The target was Gll1199, a bacterial protein, represented by a sequence that may cover just one domain. Its binding site was a largely helical surface with hydrophobic and charged side chains, bordered by a strand near the N-terminus. The binder was an 80-residue helical minibinder.

Target sequence: MSLEEAASFTIQPLQQFHERSLFASGNESLDRYLKQQATQDLRRYAAATFVLTQKRSTTVIGYYTLAMTGVVLTSFPPEIQKRLPRYPVVPAVLLGRLARDQRCSAMGLGKLLLLDALSRSFRSEIPAAAVVIDAFDEQATGFYCKYGFVPFLDSTQRLFLPMTTITKLVRPDAP

Starting binder: MSKREKVLKEIVKEAKDVLEKFPGGEYAPIYAAMLAFLMEYLVKSEQISDEEEKKKLFEEYYEKMEKFLEEVKEFVKKNQ

Computed backbone of the complex, before any changes:
């Protein structure tokens, strides 16, 4: 992805002025969520939605959601468990939804959304042990694994990325 | 952390430092693109055991990331 391509986009919290009525990702559930549920979820403190637009456009061409969740400690691989506090359930960020409009052919919109979500999760004042996602098919699994997500012990469809891995990206001094 | 990882992390840090001086501008997608290069490298590098393949991978990402950093610097200058 070139600088000019990346610089042509904006990612920001969903606002009332964003036009989302024509959004079409190829997944009806994800389209309906953005159009009909995202604003209510924010108002009810269930999840936050962040949207991708072209610069100076209000038309949504991609989005993701972040929410707080808990993960059973023993679901993590043993090597990760050792580095986590010994609580039965540890805090995590759920990247619950990530979608892009099919009509937008720009390569790498998914990676922009994902990496923005990871950076934003790291910057949160509320700590979390990992970012968690549900990958419902092999294509989604492949996309997330390309960026270092790995399965929990009890599911190949539920993946995580440790916050310590994200820290290594954003702090050059991190061990 | 390897010397190669440190070199690539320094490129990301320099891009962040330059972007933070961008007044009133949204830099999140640009920073996300730079982080994507580093993450792709780290994941691929962990899967390679052959030293010559690791070196080629490093050289590929070093070239891409240095080029992108120079574009970031030009972008910030044009948009001051």
């Amino acid at each position: 992805m070139s600088l000019e391509e990346a610089a042509s986009f904006t990612i920001q919290p969903l606002q009332q002025f964003h036009e989302r009525s024509l959004f079409a990702s190829g997944n009806e559930s994800l389209d309906r969520y953005l159009k009909q549920q995202a604003t209510q979820d924010l108002r009810r403190y269930a999840a936050a939605t962040f949207v991708l637009t072209q610069k100076r456009s209000t038309t949504v061409i991609g989005y993701y959601t972040l929410a707080m969740t808990g993960v059973v400690l023993t679901s993590f691989p043993p090597e990760i468990q050792k580095r986590l506090p010994r609580y039965p359930v540890v805090p995590a960020v759920l990247l619950g939804r990530l979608a892009r409009d099919q009509r937008c052919s720009a390569m790498g919109l998914g990676k922009l959304l994902l990496l923005d979500a990871l950076s934003r999760s790291f910057r949160s004042e509320i700590p979390a042990a990992a970012v968690v996602i549900d990958a419902f098919d092999e294509q989604a699994t492949g996309f997330y694994c390309k960026y270092g997500f790995v399965p929990f012990l009890d599911s190949t469809q539920r993946l995580f990325l440790p916050m310590t891995t994200i820290t290594k990206l954003v702090r050059p001094d991190a061990p | 952390m390897s010397k190669r990882e440190k070199v690539l992390k320094e490129i990301v840090k320099e891009a962040k430092d330059v972007l933070e001086k961008f007044p009133g501008g949204e830099y999140a997608p640009i920073y996300a693109a730079m982080l994507a290069f580093l993450m792709e490298y780290l994941v691929k590098s962990e899967q390679i055991s052959d030293e010559e393949e690791k070196k080629k991978l490093f050289e590929e990402y070093y070239e891409k990331m240095e080029k992108f950093l120079e574009e970031v610097k030009e972008f910030v200058k044009k948009n001051q």

The binder's second helix lay across target Leu112, Leu115, Tyr147 and Leu169. Its first helix reached the target's C-terminal end, and its third covered target Leu3. Nothing was measured in a lab: all structures and effects came from computational prediction. Each round was compared with the parent, the best design up to that point.

## Round 1: Gly25 to Ala

Binder Gly25, in the second helix, had no steady target contact. Changing it to Ala was predicted to strengthen binding greatly, and the variant became the parent. Ala25 formed a backbone-to-backbone hydrogen bond with target Ile11 and touched Gln12, while binder Glu26 reached target Lys55. Alanine is less flexible than glycine and may have steadied the backbone against the target's strand.

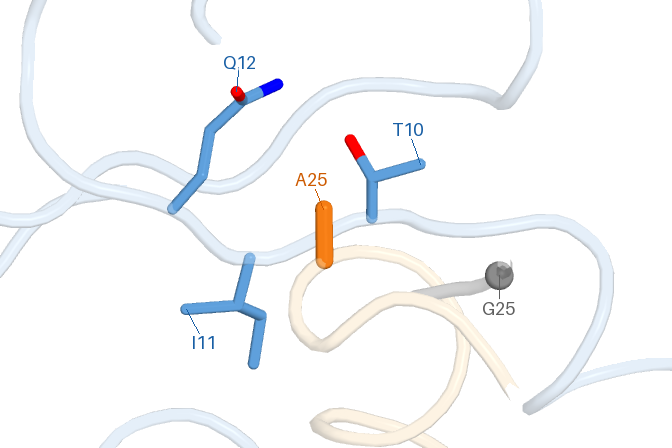
Gly25 to Ala near target Thr10, Ile11 and Gln12, with the old binder laid onto the new pose (old side chain gray, new orange, target residues blue). In every panel, a dashed line is a polar contact in that particular model; only those that persist from model to model count as bonds in the text.

## Round 2: positions 31, 35, 38 and 39

The second helix took four substitutions: Tyr31 to Val, Leu35 to Phe, Leu38 to Trp and Met39 to Ile. Tyr31 had grazed target Ser119 and Val170. The other three all touched target Leu169, with Leu35 also on Leu115 and Val170, and Met39 on Tyr147. Predicted binding weakened sharply, and no reliable pose emerged. Two new aromatic rings may have crowded the patch, but no substitution could be singled out.

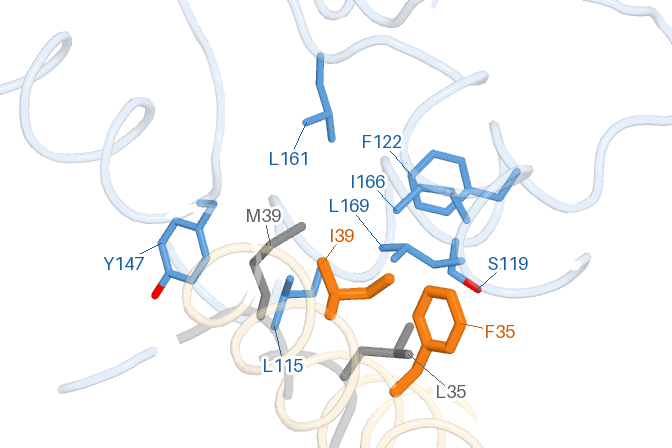
Leu35 to Phe and Met39 to Ile, with target Leu115, Tyr147 and Leu169.

## Round 3: Ala33 to Val

Ala33, in the binder's second helix, brushed target Ala6 and Leu112. Valine was predicted to weaken binding. It reached target Met1, and binder Pro29 gained Ala6, but binder Ala32 and Phe68 lost target Asp116 and Ser2, respectively. The branched side chain probably nudged the helix out of place.

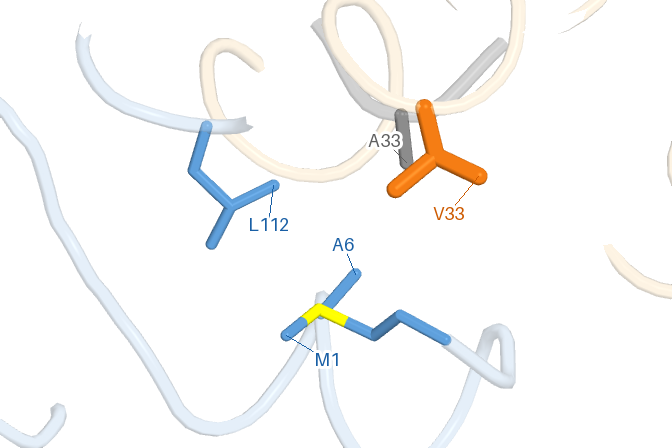
Ala33 to Val, with target Met1, Ala6 and Leu112.

## Round 4: Phe68 to Tyr

Phe68, in the binder's third helix, rested on target Ser2 and Leu3. With Tyr there, modelled binding was far weaker and the complex could not be placed with confidence. The added hydroxyl may have lacked room or a hydrogen-bond partner.

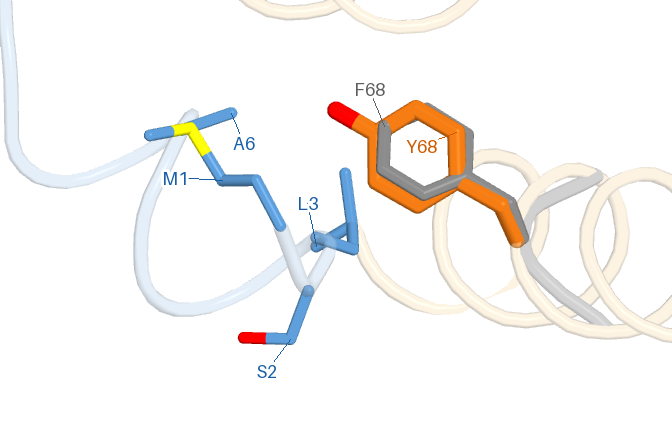
Phe68 to Tyr near target Ser2 and Leu3, with the variant laid onto the parent's pose.

## Round 5: Ala33 to Ser

Binder Ala33, lightly touching target Ala6 and Leu112, was next changed to Ser. This was predicted to weaken binding greatly and left the pose uncertain. Taken with valine, the result suggested a position that needed to be both small and nonpolar.

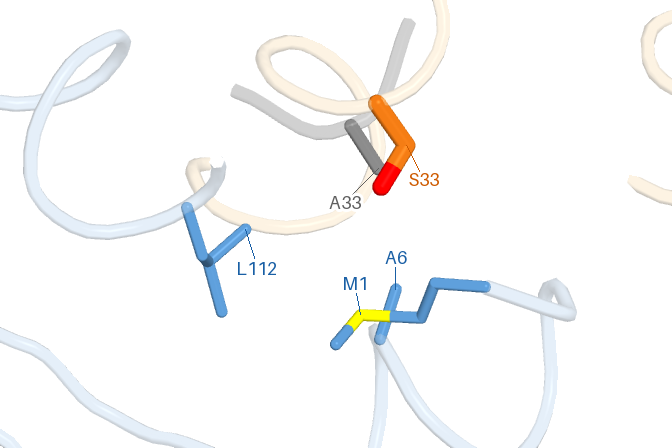
Ala33 to Ser, with target Met1, Ala6 and Leu112.

## Round 6: Leu38 to Met

Binder Leu38 sat against target Leu169. Methionine was predicted to strengthen binding and was carried forward. It touched the same residue, while binder Lys9 lost a hydrogen bond to the target's Lys168 backbone. The contacts did not explain the gain, though a flexible, unbranched chain may have fitted better.

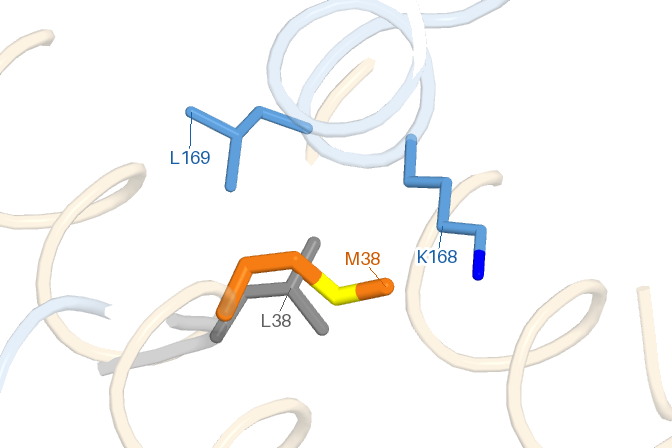
Leu38 to Met, with target Lys168 and Leu169.

## Round 7: Met38 to Tyr

The new Met38, lying on target Leu169, was changed to Tyr. A large loss of binding was predicted, although the ring still touched Leu169. Binder Lys9 traded packing on target Lys168 for a hydrogen bond to its backbone, and binder Ala32 lost target Asp116. The rigid ring was probably too bulky to settle where Leu and Met had.

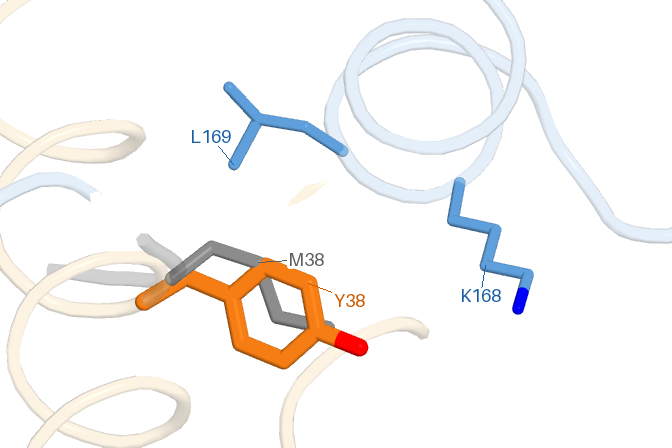
Met38 to Tyr, with target Lys168 and Leu169.

## Round 8: positions 32, 35, 37 and 71

This round combined Ala32 to Thr, Leu35 to Met, Phe37 to Tyr and Glu71 to Ala. On the target, Ala32 had touched Leu112, Leu115 and Asp116, and Leu35 had touched Leu115, Leu169 and Val170. Phe37 had skimmed Met1, and Glu71 had covered Leu3. The set was predicted to weaken binding severely, with no dependable pose. Crowding at position 32 was one possible cause among several.

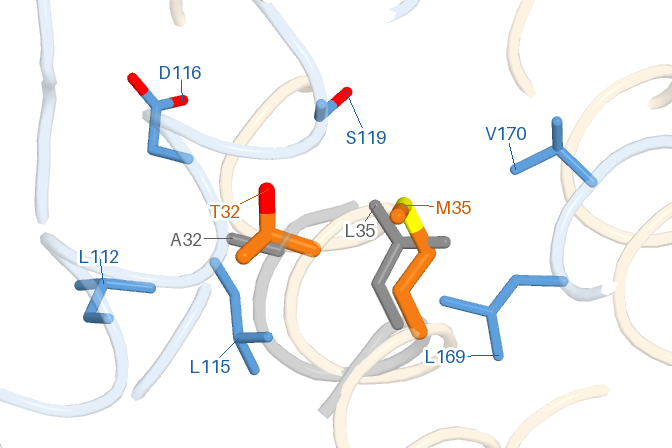
Leu35 to Met and Ala32 to Thr, with target Leu112, Leu115, Asp116 and Leu169.

## Round 9: positions 25, 31, 36 and 42

The substitutions were Ala25 to Gln, Tyr31 to Ile, Ala36 to Leu and Leu42 to Ile. Ala25 had held target Ile11 and Gln12, and Ala36 had faced Lys111 and Leu115. Tyr31 had only grazed target Ser119 and Val170, as Leu42 had Lys168 and Leu169. Computed binding fell steeply, and the binder's placement was unresolved. Enlarging two contacting alanines may have pushed the helix away, though neither change was tested alone.

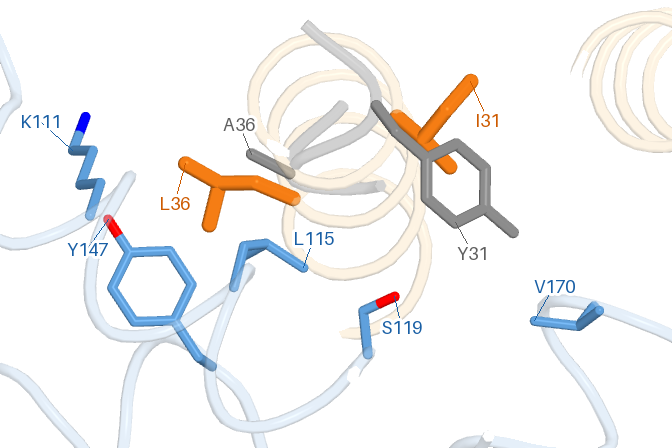
Ala36 to Leu and Tyr31 to Ile, with target Lys111, Leu115, Ser119 and Val170.

## Round 10: Lys9 to Gln

Lys9, in the binder's first helix, hydrogen-bonded to the target's Thr167 backbone and touched Lys168, Arg171 and Pro172. Glutamine was predicted to strengthen binding, giving a new parent. It hydrogen-bonded to the backbone of target Lys168 and Val170 and packed against Val170 and Arg171, and binder Glu10 also reached Arg171. A neutral amide probably suited this positively charged stretch better than lysine.

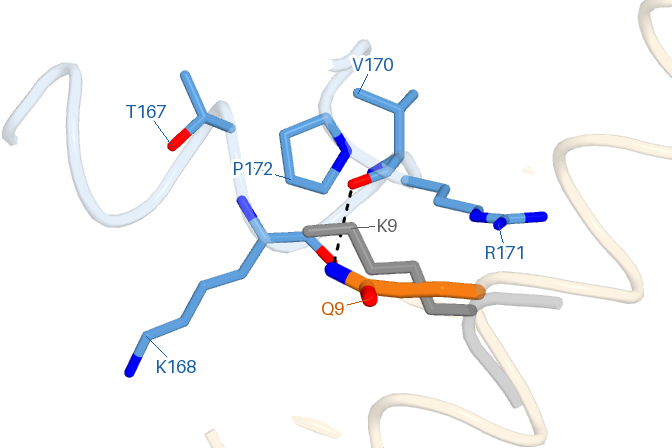
Lys9 to Gln, with target Thr167, Lys168, Val170 and Arg171.

## Round 11: Glu40 to His

Glu40, in the binder's second helix, made a salt bridge with target Lys111 and a hydrogen bond with Tyr147. Histidine was predicted to weaken binding greatly. It made only glancing contact with either, and binder Ala25 and Glu10 also lost their hold on the target's strand and Arg171. The negative charge apparently helped anchor the whole helix.

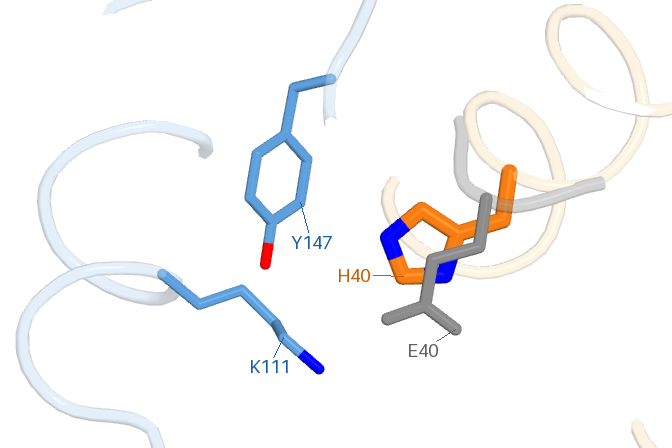
Glu40 to His, with target Lys111 and Tyr147.

## Round 12: positions 33, 36, 42 and 71

Ala33 to Val, Ala36 to Leu, Leu42 to Val and Glu71 to Met were made together. In that order, the old residues had met target Ala6 and Leu112 (lightly), Lys111 and Leu115, Lys168, and Leu3. Much weaker binding was predicted. Leu36 reached target Tyr147, but binder Glu40 lost its bonds to Lys111 and Tyr147, and Ala32 lost Asp116. Leu36 may have displaced Glu40, although Val33 had already been unfavorable alone.

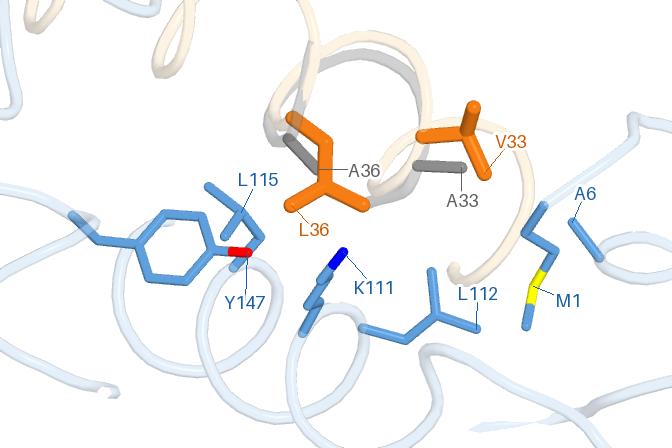
Ala36 to Leu and Ala33 to Val, with target Ala6, Lys111, Leu115 and Tyr147.

## Round 13: Leu35 to Lys

Binder Leu35 lay on target Leu115 and Leu169. Changing it to Lys weakened predicted binding. Lysine kept both contacts and hydrogen-bonded to target Ser119, but binder Gln9 rearranged its bonds and Glu10 lost its salt bridge with target Arg171. The new bond probably could not offset placing a charge on a hydrophobic patch.

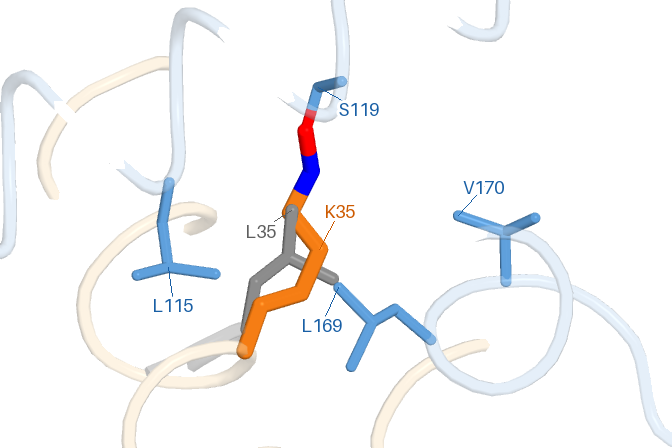
Leu35 to Lys, with target Leu115, Ser119 and Leu169.

## Round 14: Val72 to Ser

Val72, in the binder's third helix, just reached target Leu3. Serine left predicted binding essentially unchanged and was not kept. Its contact was equally faint, suggesting that this position contributed little.

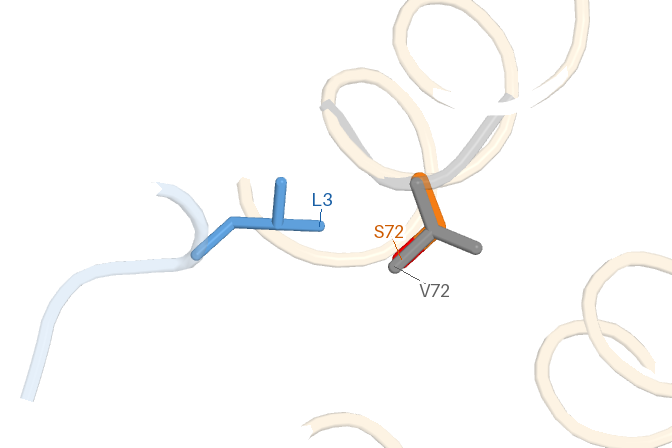
Val72 to Ser, with target Leu3.

## Round 15: positions 5, 24, 62 and 75

This variant carried Glu5 to Leu, Gly24 to Glu, Tyr62 to His and Phe75 to Tyr. Glu5 and Tyr62 had no steady target contact, Gly24 had brushed target Ile11, and Phe75 had covered Leu3 and Ala7. Together they were predicted to strengthen binding, and all four passed into the parent.

Glu24 formed salt bridges with target Arg120 and Arg123. Tyr75 kept the old packing and hydrogen-bonded to target Lys55, Leu5 grazed Lys168, and His62 made no steady contact. Binder Met39 gained target Leu161, while Glu40 lost its hydrogen bond to Tyr147. The new polar pairings were plausible contributors, but none was isolated.

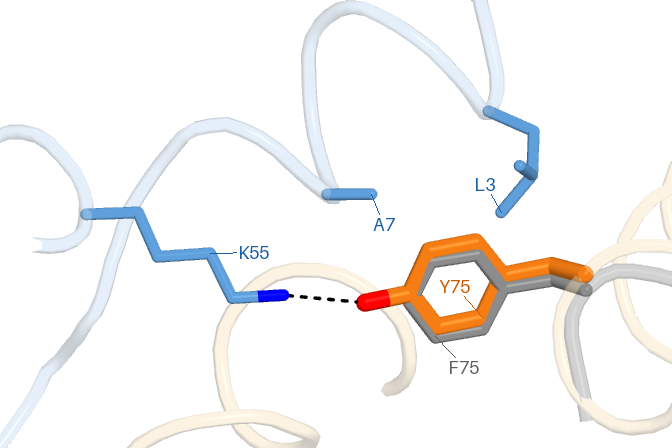
Phe75 to Tyr, with target Leu3, Ala7 and Lys55.

## Round 16: positions 29, 32, 38 and 72

Pro29 to Tyr was combined with Ala32 to Val, Met38 to Ala and Val72 to Leu. Pro29 had rested on target Phe9, Thr10 and Ile11, and Ala32 on Leu112, Leu115 and Asp116. Met38 had touched target Leu169, and Val72 had skimmed Leu3. Binding was predicted to weaken drastically, and no trustworthy pose was found. Added bulk at 29 and 32 or lost packing at 38 could each have been responsible.

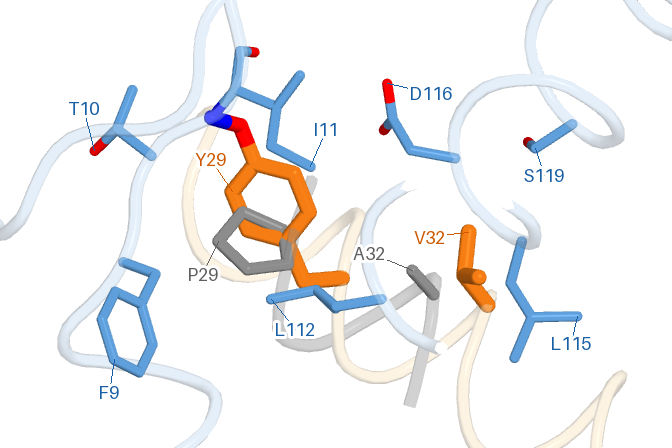
Pro29 to Tyr and Ala32 to Val, with target Phe9, Thr10, Ile11, Leu112 and Leu115.

## Round 17: Ile30 to Gln

Binder Ile30 packed against target Leu3, Ala6 and Ala7. Glutamine made no clear difference to predicted binding, so the parent stayed. It kept all three contacts, and the third helix gained a few with target Ser2 and Leu3. Its methylene groups may have supplied enough nonpolar surface.

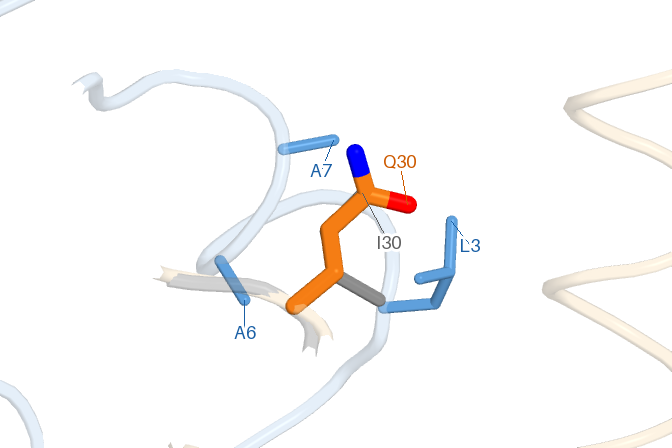
Ile30 to Gln, with target Leu3, Ala6 and Ala7.

## Round 18: Met39 to Leu

Binder Met39 touched target Tyr147, Leu161 and Leu169. With Leu, modelled binding held about level, and Met was retained. Leucine exchanged target Leu161 for Leu115, apparently an even trade between similar hydrophobic side chains.

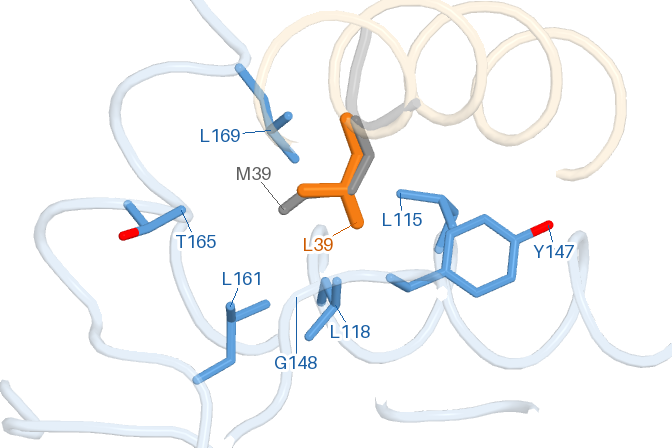
Met39 to Leu, with target Leu115, Tyr147, Leu161 and Leu169.

## What the predictions favored

The best design came from round 15 and differed from the start by Leu5, Gln9, Glu24, Ala25, Met38, His62 and Tyr75. Its interface was modelled confidently, and it was predicted to bind far more strongly than the starting binder.

Final binder: MSKRLKVLQEIVKEAKDVLEKFPEAEYAPIYAAMLAFMMEYLVKSEQISDEEEKKKLFEEYHEKMEKFLEEVKEYVKKNQ

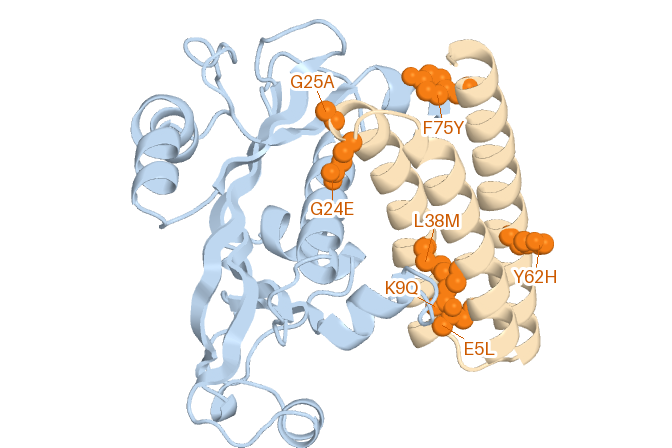
The final complex, with the target pale blue, the binder pale orange and side chains that differ from the start as orange spheres.

The binder's second helix carried most of the interface. The predictions favored Ala25 and Pro29 against the target's strand, and alanines at 32, 33 and 36, although the evidence for 29, 32 and 36 came only from combined substitutions. The target's Leu115, Tyr147 and Leu169 patch suited medium-sized hydrophobic residues: Leu at 35, Met at 38, and Met or Leu at 39. Phe68 covered target Leu3, while positions 30 and 72 tolerated the polar replacements tried.

Around this core, the predictions favored acidic or neutral polar partners for the target's basic residues: Glu40 for Lys111, Gln9 and Glu10 near Arg171 and, less certainly, Glu24 for Arg120 and Arg123 and Tyr75 for Lys55. They argued against branching or a hydroxyl at 33, a positive charge at 35, tyrosine at 38 or 68, and giving up the negative charge at 40.